# Binder interface review: a DUF7674 family protein

The surface under review belongs to a DUF7674 family protein from Cellulomonas chengniuliangii and is formed by several helices and their adjoining loops. It includes a leucine-rich patch with a histidine, a methionine beside an acidic loop, and a helix face of mixed charge. An 85-residue minibinder covers it, mainly with its second helix.

Target sequence, possibly one domain of the protein: MLVESLAQKWTKLDPILQDNLAETDGEPLPHLILSDMVRWMEAHFGTDLKMCVEVWDWLGEQYLRGDDSVKNLIAVSGIEMLPDPDEPGGAELRAILPRYLLELDPWR

Starting binder: MEQALQNLIRQGPDLVDQRDYRRKVRAFVVEFRYQIKKARENGDDDGEELEAQFRELLSYLRREPGPPFKELFEELEEELEEEEQ

Predicted structure:
């Protein structure tokens, strides 16, 4: 599952997965989890820029390789959950998106 | 899912930046629709419970006063109408 892979590859994202599992009796809800991971990156972009670049690059690769479910998850709960460009983090996160994901942005 | 929904409603807009809460609510809508579709495709009995919980979220959004939630609810109604067609 995409969100479990994110938590495994970047352990700073694991608390987001674990909080969701605790609320759902152990069943990961991927759209909630990914949207919360985007919110984490919005909050930590200034201190964890390199990690955020790595996460978005990896998500771009999964988007290209993934089935329709994976593509929808990344588009709807990843890209479309970014802050607006005039909100804190909105322009900054868009500046580090790989091209394939930037093309999904409604604001592009 | 039920516990996560109750936690969202309990927080409400007064405890969190309204734009941030709006994005959390949108994520719940997207998740409910995904889980309901998945349950229907798999023949899972939980589908009816998920639909009831989704209606609870929509009822909450309809009752909550204030411009941020009214606009969000109107957007969601448009999306739901498009998909039911």
């Amino acid at each position: 599952m995409l969100v479990e892979s994110l938590a495994q590859k970047w352990t700073k994202l694991d608390p987001i997965l674990q909080d969701n599992l605790a609320e759902t009796d152990g069943e990961p809800l991927p759209h909630l989890i990914l949207s919360d991971m985007v919110r984490w990156m919005e909050a930590h972009f200034g201190t964890d820029l390199k990690m955020c670049v790595e996460v978005w690059d990896w998500l771009g690769e999964q988007y290209l390789r993934g089935d329709d479910s994976v593509k929808n998850l990344i588009a709807v709960s990843g890209i479309e959950m970014l802050p607006d460009p005039d909100e804190p983090g909105g322009a900054e996160l868009r500046a580090i998106l790989p091209r394939y994901l930037l093309e999904l942005d409604p604001w592009r | 899912m039920e516990q996560a929904l109750q936690n969202l409603i309990r927080q409400g807009p007064d405890l969190v930046d309204q734009r941030d809460y709006r994005r959390k609510v949108r994520a719940f809508v997207v998740e409910f629709r995904y889980q309901i579709k998945k349950a229907r495709e798999n023949g899972d009995d939980d589908g009816e419970e998920l639909e009831a919980q989704f209606r609870e979220l929509l009822s909450y959004l309809r009752r909550e006063p204030g411009p941020p939630f009214k606009e969000l609810f109107e957007e969601l109604e448009e999306e739901l109408e498009e998909e039911e067609q």

All structures and effects described here are model predictions, and none has been checked by experiment. Changes are always to the binder, and each mutant is built on and compared with the baseline, the best design up to that point.

## Position 30 and the outer helices

Val30 to Ile in helix 2, with Glu51 to Leu in helix 3, leaves predicted binding about level. Isoleucine rests against target His31 and Val76 as valine does, so its extra carbon finds no new partner. Position 51 has no lasting contact with the target in either form.

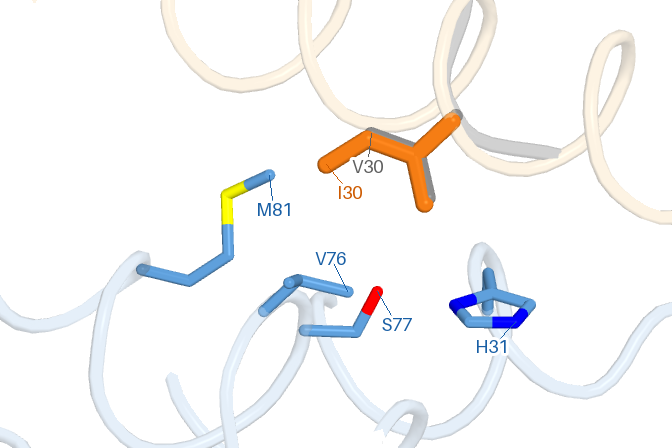
Val30 to Ile near target His31, Val76, Ser77 and Met81, with the old side chain in gray, the new in orange and target residues in blue. Here and below, any dashes link polar atoms that lie close in one sampled model; a bond that most other predictions lack is treated as absent in the text.

Glu77 to Leu, in helix 4, is predicted to boost binding and becomes the baseline. Neither side chain engages the target, so contacts do not explain the gain. Removing a negative charge may help opposite an acidic target, or leucine may steady the binder's fold.

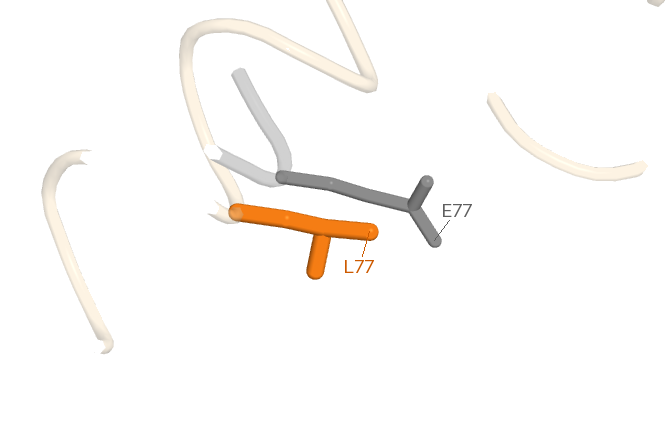
Glu77 to Leu, with no target residue near enough to be drawn.

## The backbone at target His31 and Leu32

With Glu31 to Met in helix 2, predicted binding is far weaker. The glutamate lies against target Leu29, His31 and Leu32 and hydrogen-bonds to the backbone of the latter two. Methionine has similar reach but no oxygen to accept those bonds, which may be why the model cannot place this mutant reliably.

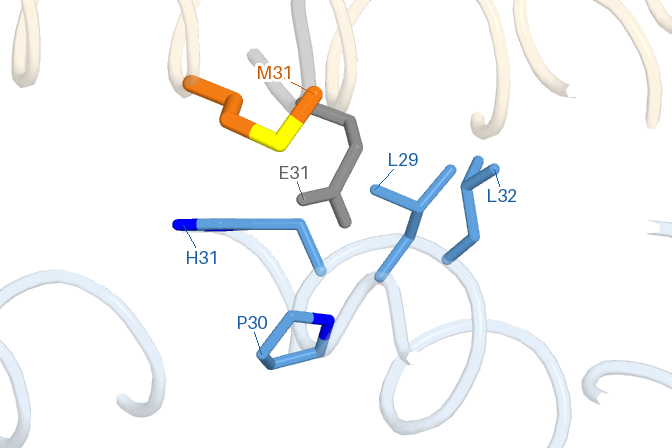
Glu31 to Met beside target Leu29, Pro30, His31 and Leu32.

Glu31 to Ser with Gln35 to Val, a turn further along, scores far below the baseline. The short serine keeps its contact and backbone bond with target Leu32 but loses Leu29 and His31, while valine only grazes Leu29, which glutamine leaned against. Binder Arg26 gains a salt bridge to target Glu80, and binder Ala4 leaves target Glu23. Either shortened side chain could contribute to the loss.

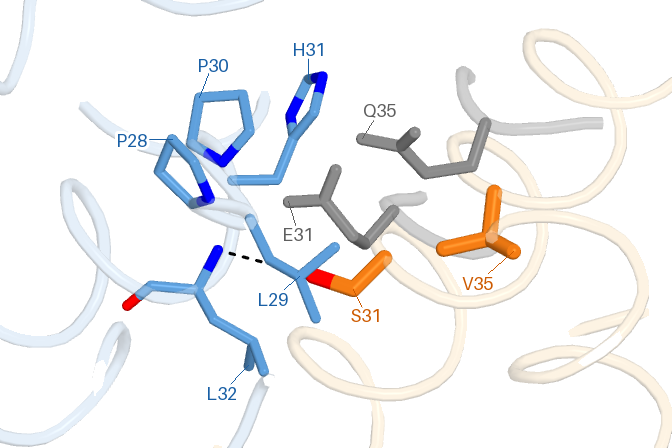
Glu31 to Ser and Gln35 to Val near target residues Pro28 through Leu32.

Glu31 to Gln is predicted to weaken binding sharply. Glutamine retains the same neighbours and backbone bonds, and binder Gln35 gains a hydrogen bond to target Glu27, though binder Arg23 loses target Met81 and Glu87. Charge therefore seems to matter. Target His31 and Leu32 lie at the start of a helix, where exposed backbone NH groups suit a carboxylate better than a neutral amide.

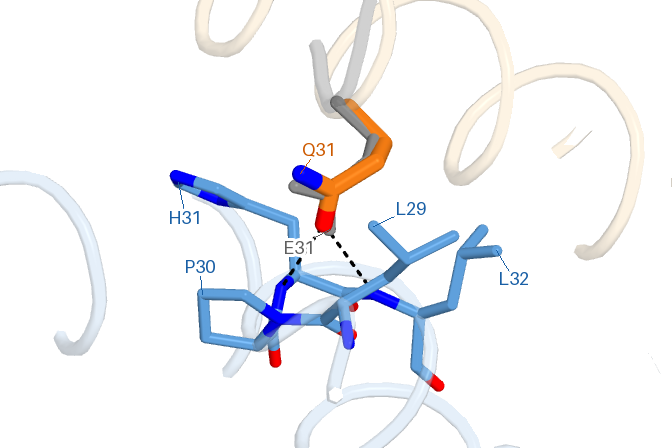
Glu31 to Gln alongside target Leu29, Pro30, His31 and Leu32.

## The charged face around target Arg39

The modelled interface deteriorates greatly with Lys24 to Glu and Val30 to Ile, both in helix 2. Glutamate turns a like-charge encounter with target Arg39 into a salt bridge but sits near target Asp36. Isoleucine touches target His31 and Val76, where this baseline's valine reaches only His31. Binder Arg23 trades its packing against target Met81 for a backbone bond, and binder Ala4 loses target Glu23. Since Ile30 was tolerated earlier, the added acid is the likelier cause.

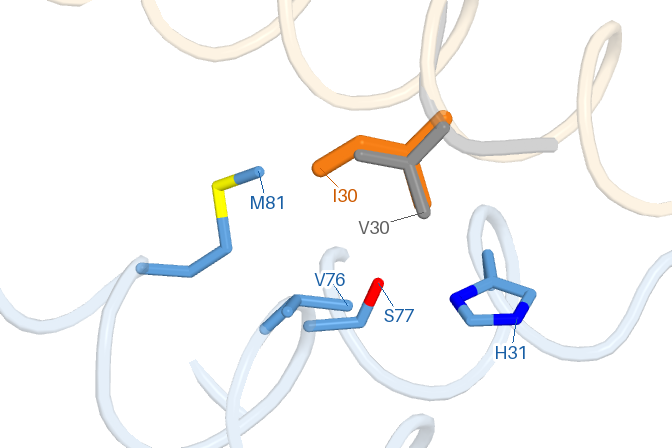
Val30 to Ile near target His31, Val76, Ser77 and Met81.

Ala4 to Leu in helix 1, Asp20 to Arg in helix 2 and Gly47 to Leu in helix 3 are together predicted to strengthen binding, and all are carried forward. Aspartate pairs with target Arg39 but sits close to Glu42, whereas arginine bridges to Glu42 and still lies along Arg39. Leu4 offers target Glu23 a larger side chain, and position 47 stays clear of the target. Binder Ala27 now meets target Met81, while binder Asn7 loses its bond to Glu23. The charge reversal plausibly helps, but no change is tested alone.

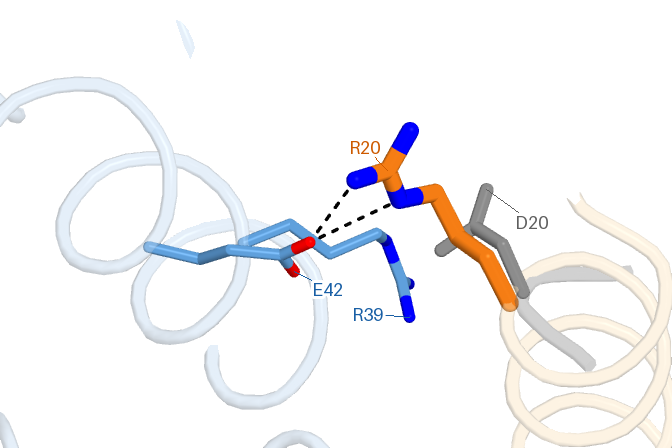
Asp20 to Arg with target Arg39 and Glu42.

## The patch around target Leu29 and Leu32

Met1 to Leu at the N-terminus, Leu4 to Ile and Phe28 to Trp in helix 2 are predicted to diminish binding greatly. Positions 1 and 28 keep their respective partners, target Leu29 and Leu32, and Ile4 adds Leu32 to its contact with Glu23. These contacts do not account for the drop, though the bulky indole or branched isoleucine may fit poorly.

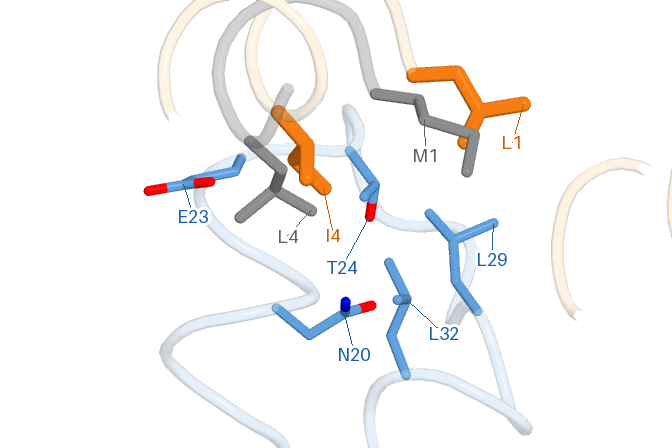
Leu4 to Ile and Met1 to Leu near target Asn20, Glu23, Thr24, Leu29 and Leu32.

Leu4 to Phe with Phe28 to Trp scores below the baseline. The new phenyl ring spreads beyond target Glu23 to Asn20, Thr24, Leu29 and Leu32. Tryptophan stays on Leu32, and binder Lys24 loses target Arg39. Wider coverage is evidently not enough. Trp28, common to this mutant and the previous one, is a suspect but is never isolated.

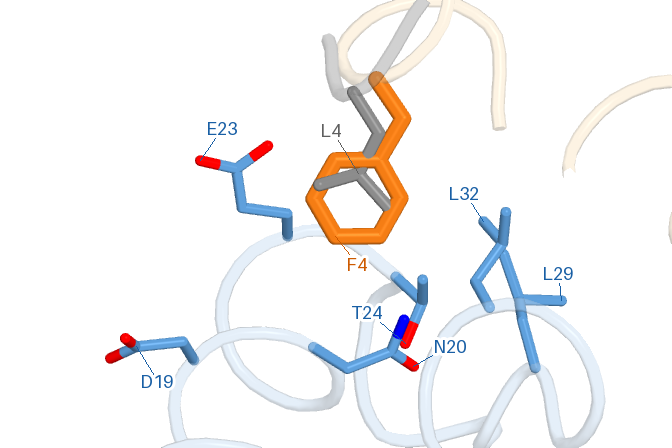
Leu4 to Phe among target Asp19, Asn20, Glu23, Thr24, Leu29 and Leu32.

## The acidic loop and the length of helix 2

Predicted binding is much weaker for Arg19 to Tyr, Arg20 to Tyr and Glu31 to Val, all in helix 2. The model finds no dependable placement. Neutral tyrosines cannot replace the salt bridges from Arg19 to target Asp84, Asp86 and Glu87 or from Arg20 to target Glu42, and valine cannot make glutamate's backbone bonds. Given the earlier results, losing Glu31 could be sufficient.

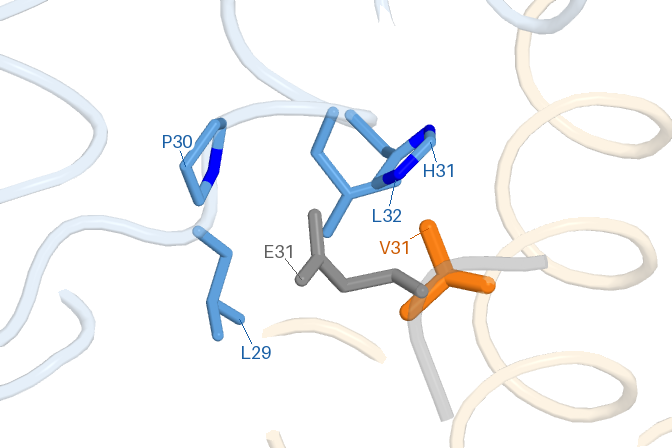
Glu31 to Val beside target Leu29, Pro30, His31 and Leu32.

Arg19 to Lys and Asn42 to Ala in helix 2, with Glu79 to Phe in helix 4, score about even with the baseline, which stays. Lysine bridges to target Asp84 and Asp86 and touches Glu87 without pairing with it, so a positive charge may be the main requirement. Positions 42 and 79 make no steady target contact. Binder Arg26 and Ala27 slip off target Met81, and binder Arg23 nears the like-charged target Arg39.

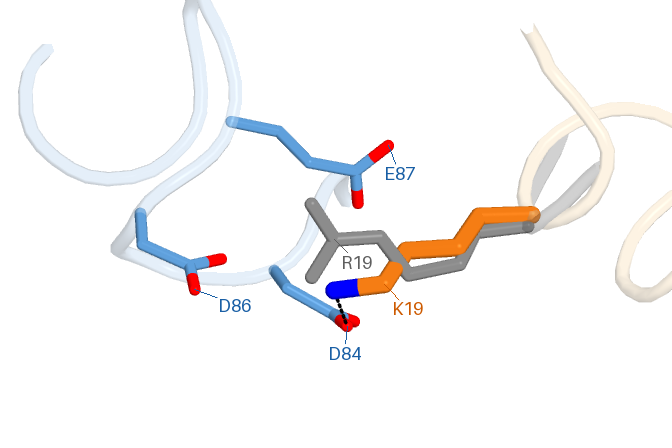
Arg19 to Lys facing target Asp84, Asp86 and Glu87.

Arg23 to Gln with Phe28 to Met, both in helix 2, is predicted to weaken binding. Arginine lies against target Met81 and bridges to Asp84 and Glu87, while glutamine instead touches and hydrogen-bonds to target Arg39. Binder Arg19 also loses its bridges to Asp84 and Asp86, and binder Lys24 leaves Arg39. Methionine keeps the contact with target Leu32, so a loosened hold on the acidic loop is the more apparent explanation.

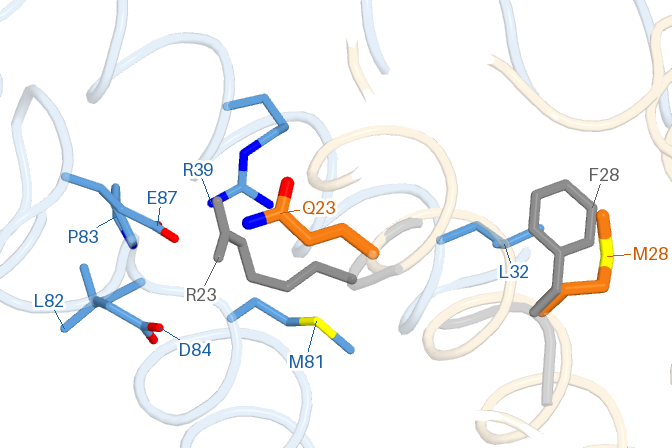
Arg23 to Gln and Phe28 to Met, with target Leu32, Arg39, Met81, Asp84 and Glu87 among the residues shown.

## The site by target Val76 and its surroundings

Val30 to Asn makes little difference to predicted binding and is not kept. Asparagine preserves valine's contacts with target His31 and Val76 and adds hydrogen bonds to the Val76 backbone and Ser77, while binder Lys24 loses target Arg39. The new bonds may only repay the cost of taking an amide out of water.

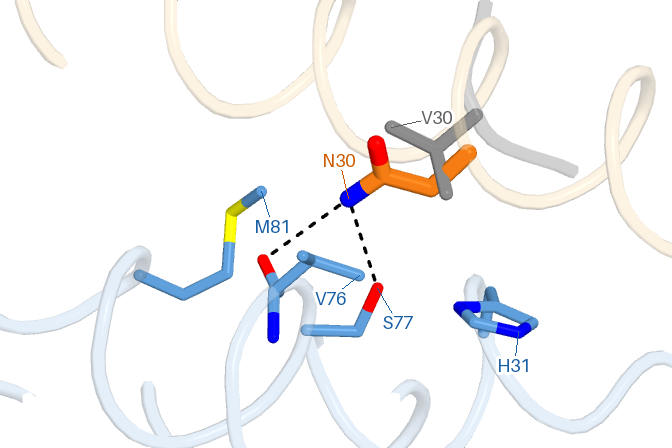
Val30 to Asn near target His31, Val76, Ser77 and Met81.

With Met1 to Trp, Arg19 to Lys and Val30 to Leu, the modelled interface deteriorates sharply. Trp1 stays on target Leu29, Leu30 stays on target His31 and Val76, and Lys19 again gives up only the bridge to target Glu87. Binder Arg20 and Lys24 stop resting against target Arg39, and binder Ala27 leaves Met81. Lys19 was tolerated before, which suggests that added bulk at position 1 or 30 disturbs the fit.

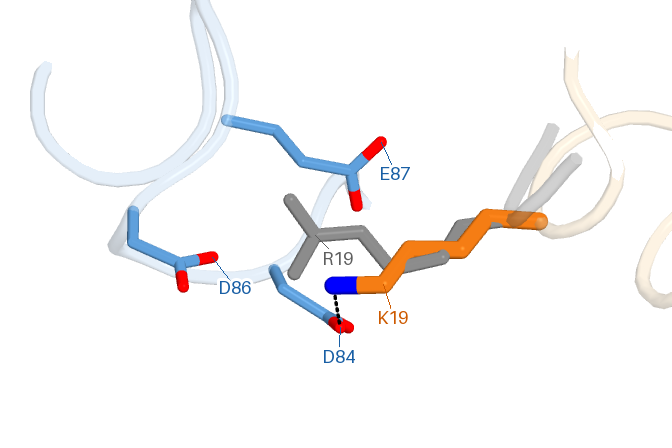
Arg19 to Lys beside target Asp84, Asp86 and Glu87.

Leu4 to Tyr, Phe28 to Leu and Glu31 to Leu together score far below the baseline. The binder has no reliable modelled position, so the former contacts with target Glu23 and the Leu32 patch cannot be compared. Leucine at position 31 cannot bond to the target backbone, a likely cause, although the other changes may contribute.

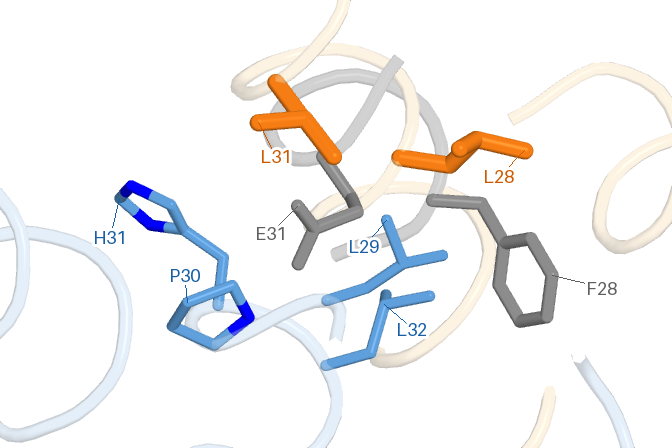
Glu31 to Leu and Phe28 to Leu near target Leu29, Pro30, His31 and Leu32.

Asn7 to Arg in helix 1, with Val30 to Asn, leaves predicted binding essentially unchanged, and the baseline stands. Arginine reaches target Glu23 for a salt bridge where Asn7 had no steady partner, and Asn30 repeats its bonds to target Val76 and Ser77. Binder Arg20 comes close to the like-charged target Arg39. The new bridge may be too exposed to add much.

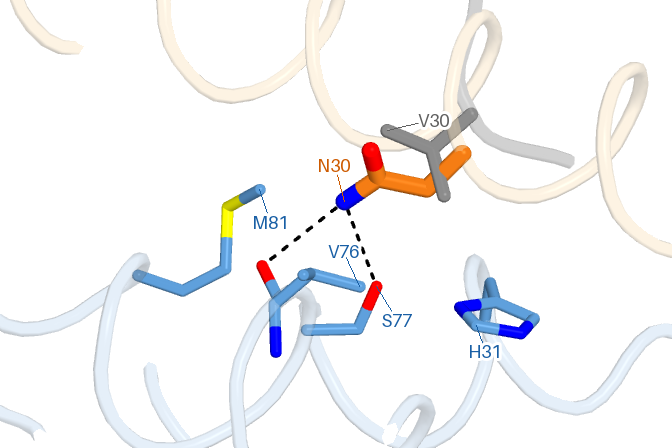
Val30 to Asn with target His31, Val76, Ser77 and Met81.

Val30 to Asn with Phe54 to Tyr in helix 3 is predicted to boost binding, and both changes are kept. Asn30 again adds bonds to the target's Val76 backbone and Ser77, while binder Gln35 loses target Leu29. Position 54 has no steady target contact before or after. Because Asn30 alone made little difference, the gain probably involves Tyr54, alone or in combination, in a way the contacts do not reveal.

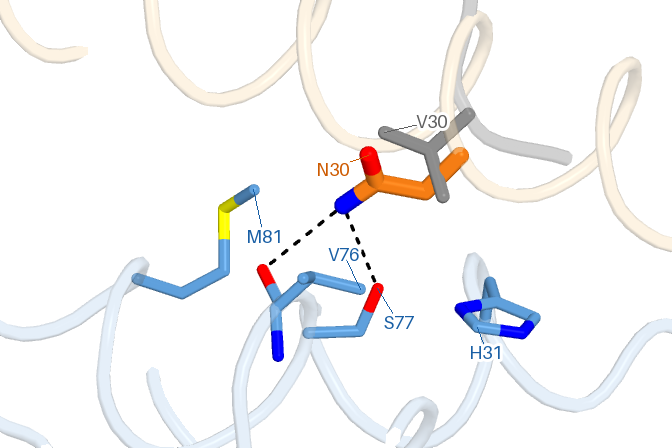
Val30 to Asn next to target His31, Val76, Ser77 and Met81.

## What this surface asks of a binder

The best design carries Ala4 to Leu, Asp20 to Arg, Val30 to Asn, Gly47 to Leu, Phe54 to Tyr and Glu77 to Leu. Its interface is modelled with confidence, and its predicted binding is far stronger than the starting binder's.

Final binder: MEQLLQNLIRQGPDLVDQRRYRRKVRAFVNEFRYQIKKARENGDDDLEELEAQYRELLSYLRREPGPPFKELFEELLEELEEEEQ

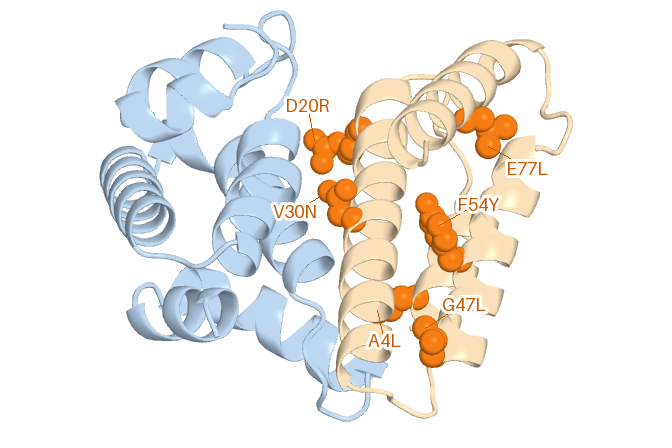
The final complex, with the target in pale blue, the binder in pale orange and side chains that differ from the start as orange spheres.

Above all, the predictions favor glutamate at binder position 31, bonded to the backbone of target His31 and Leu32. Every mutant replacing it fares far worse, even with glutamine. They also favor positive side chains at positions 19 and 23 for the acidic loop, with lysine apparently acceptable at 19, and arginine at 20 for target Glu42.

Around these, binder Met1, Leu4, Phe28 and Tyr34 cover target Leu29, Glu23, Leu32 and Pro30 respectively, while binder Arg23, Arg26 and Ala27 surround target Met81. Position 30 accepts valine, isoleucine or asparagine. Changes away from the target also merit testing, as Leu77 shows.

The predictions argue against neutralizing position 31 and, less directly, against losing Arg23, placing an acid at 24, replacing Phe28, or using large aromatics at 1 and 4. Those latter cautions all come from combined changes.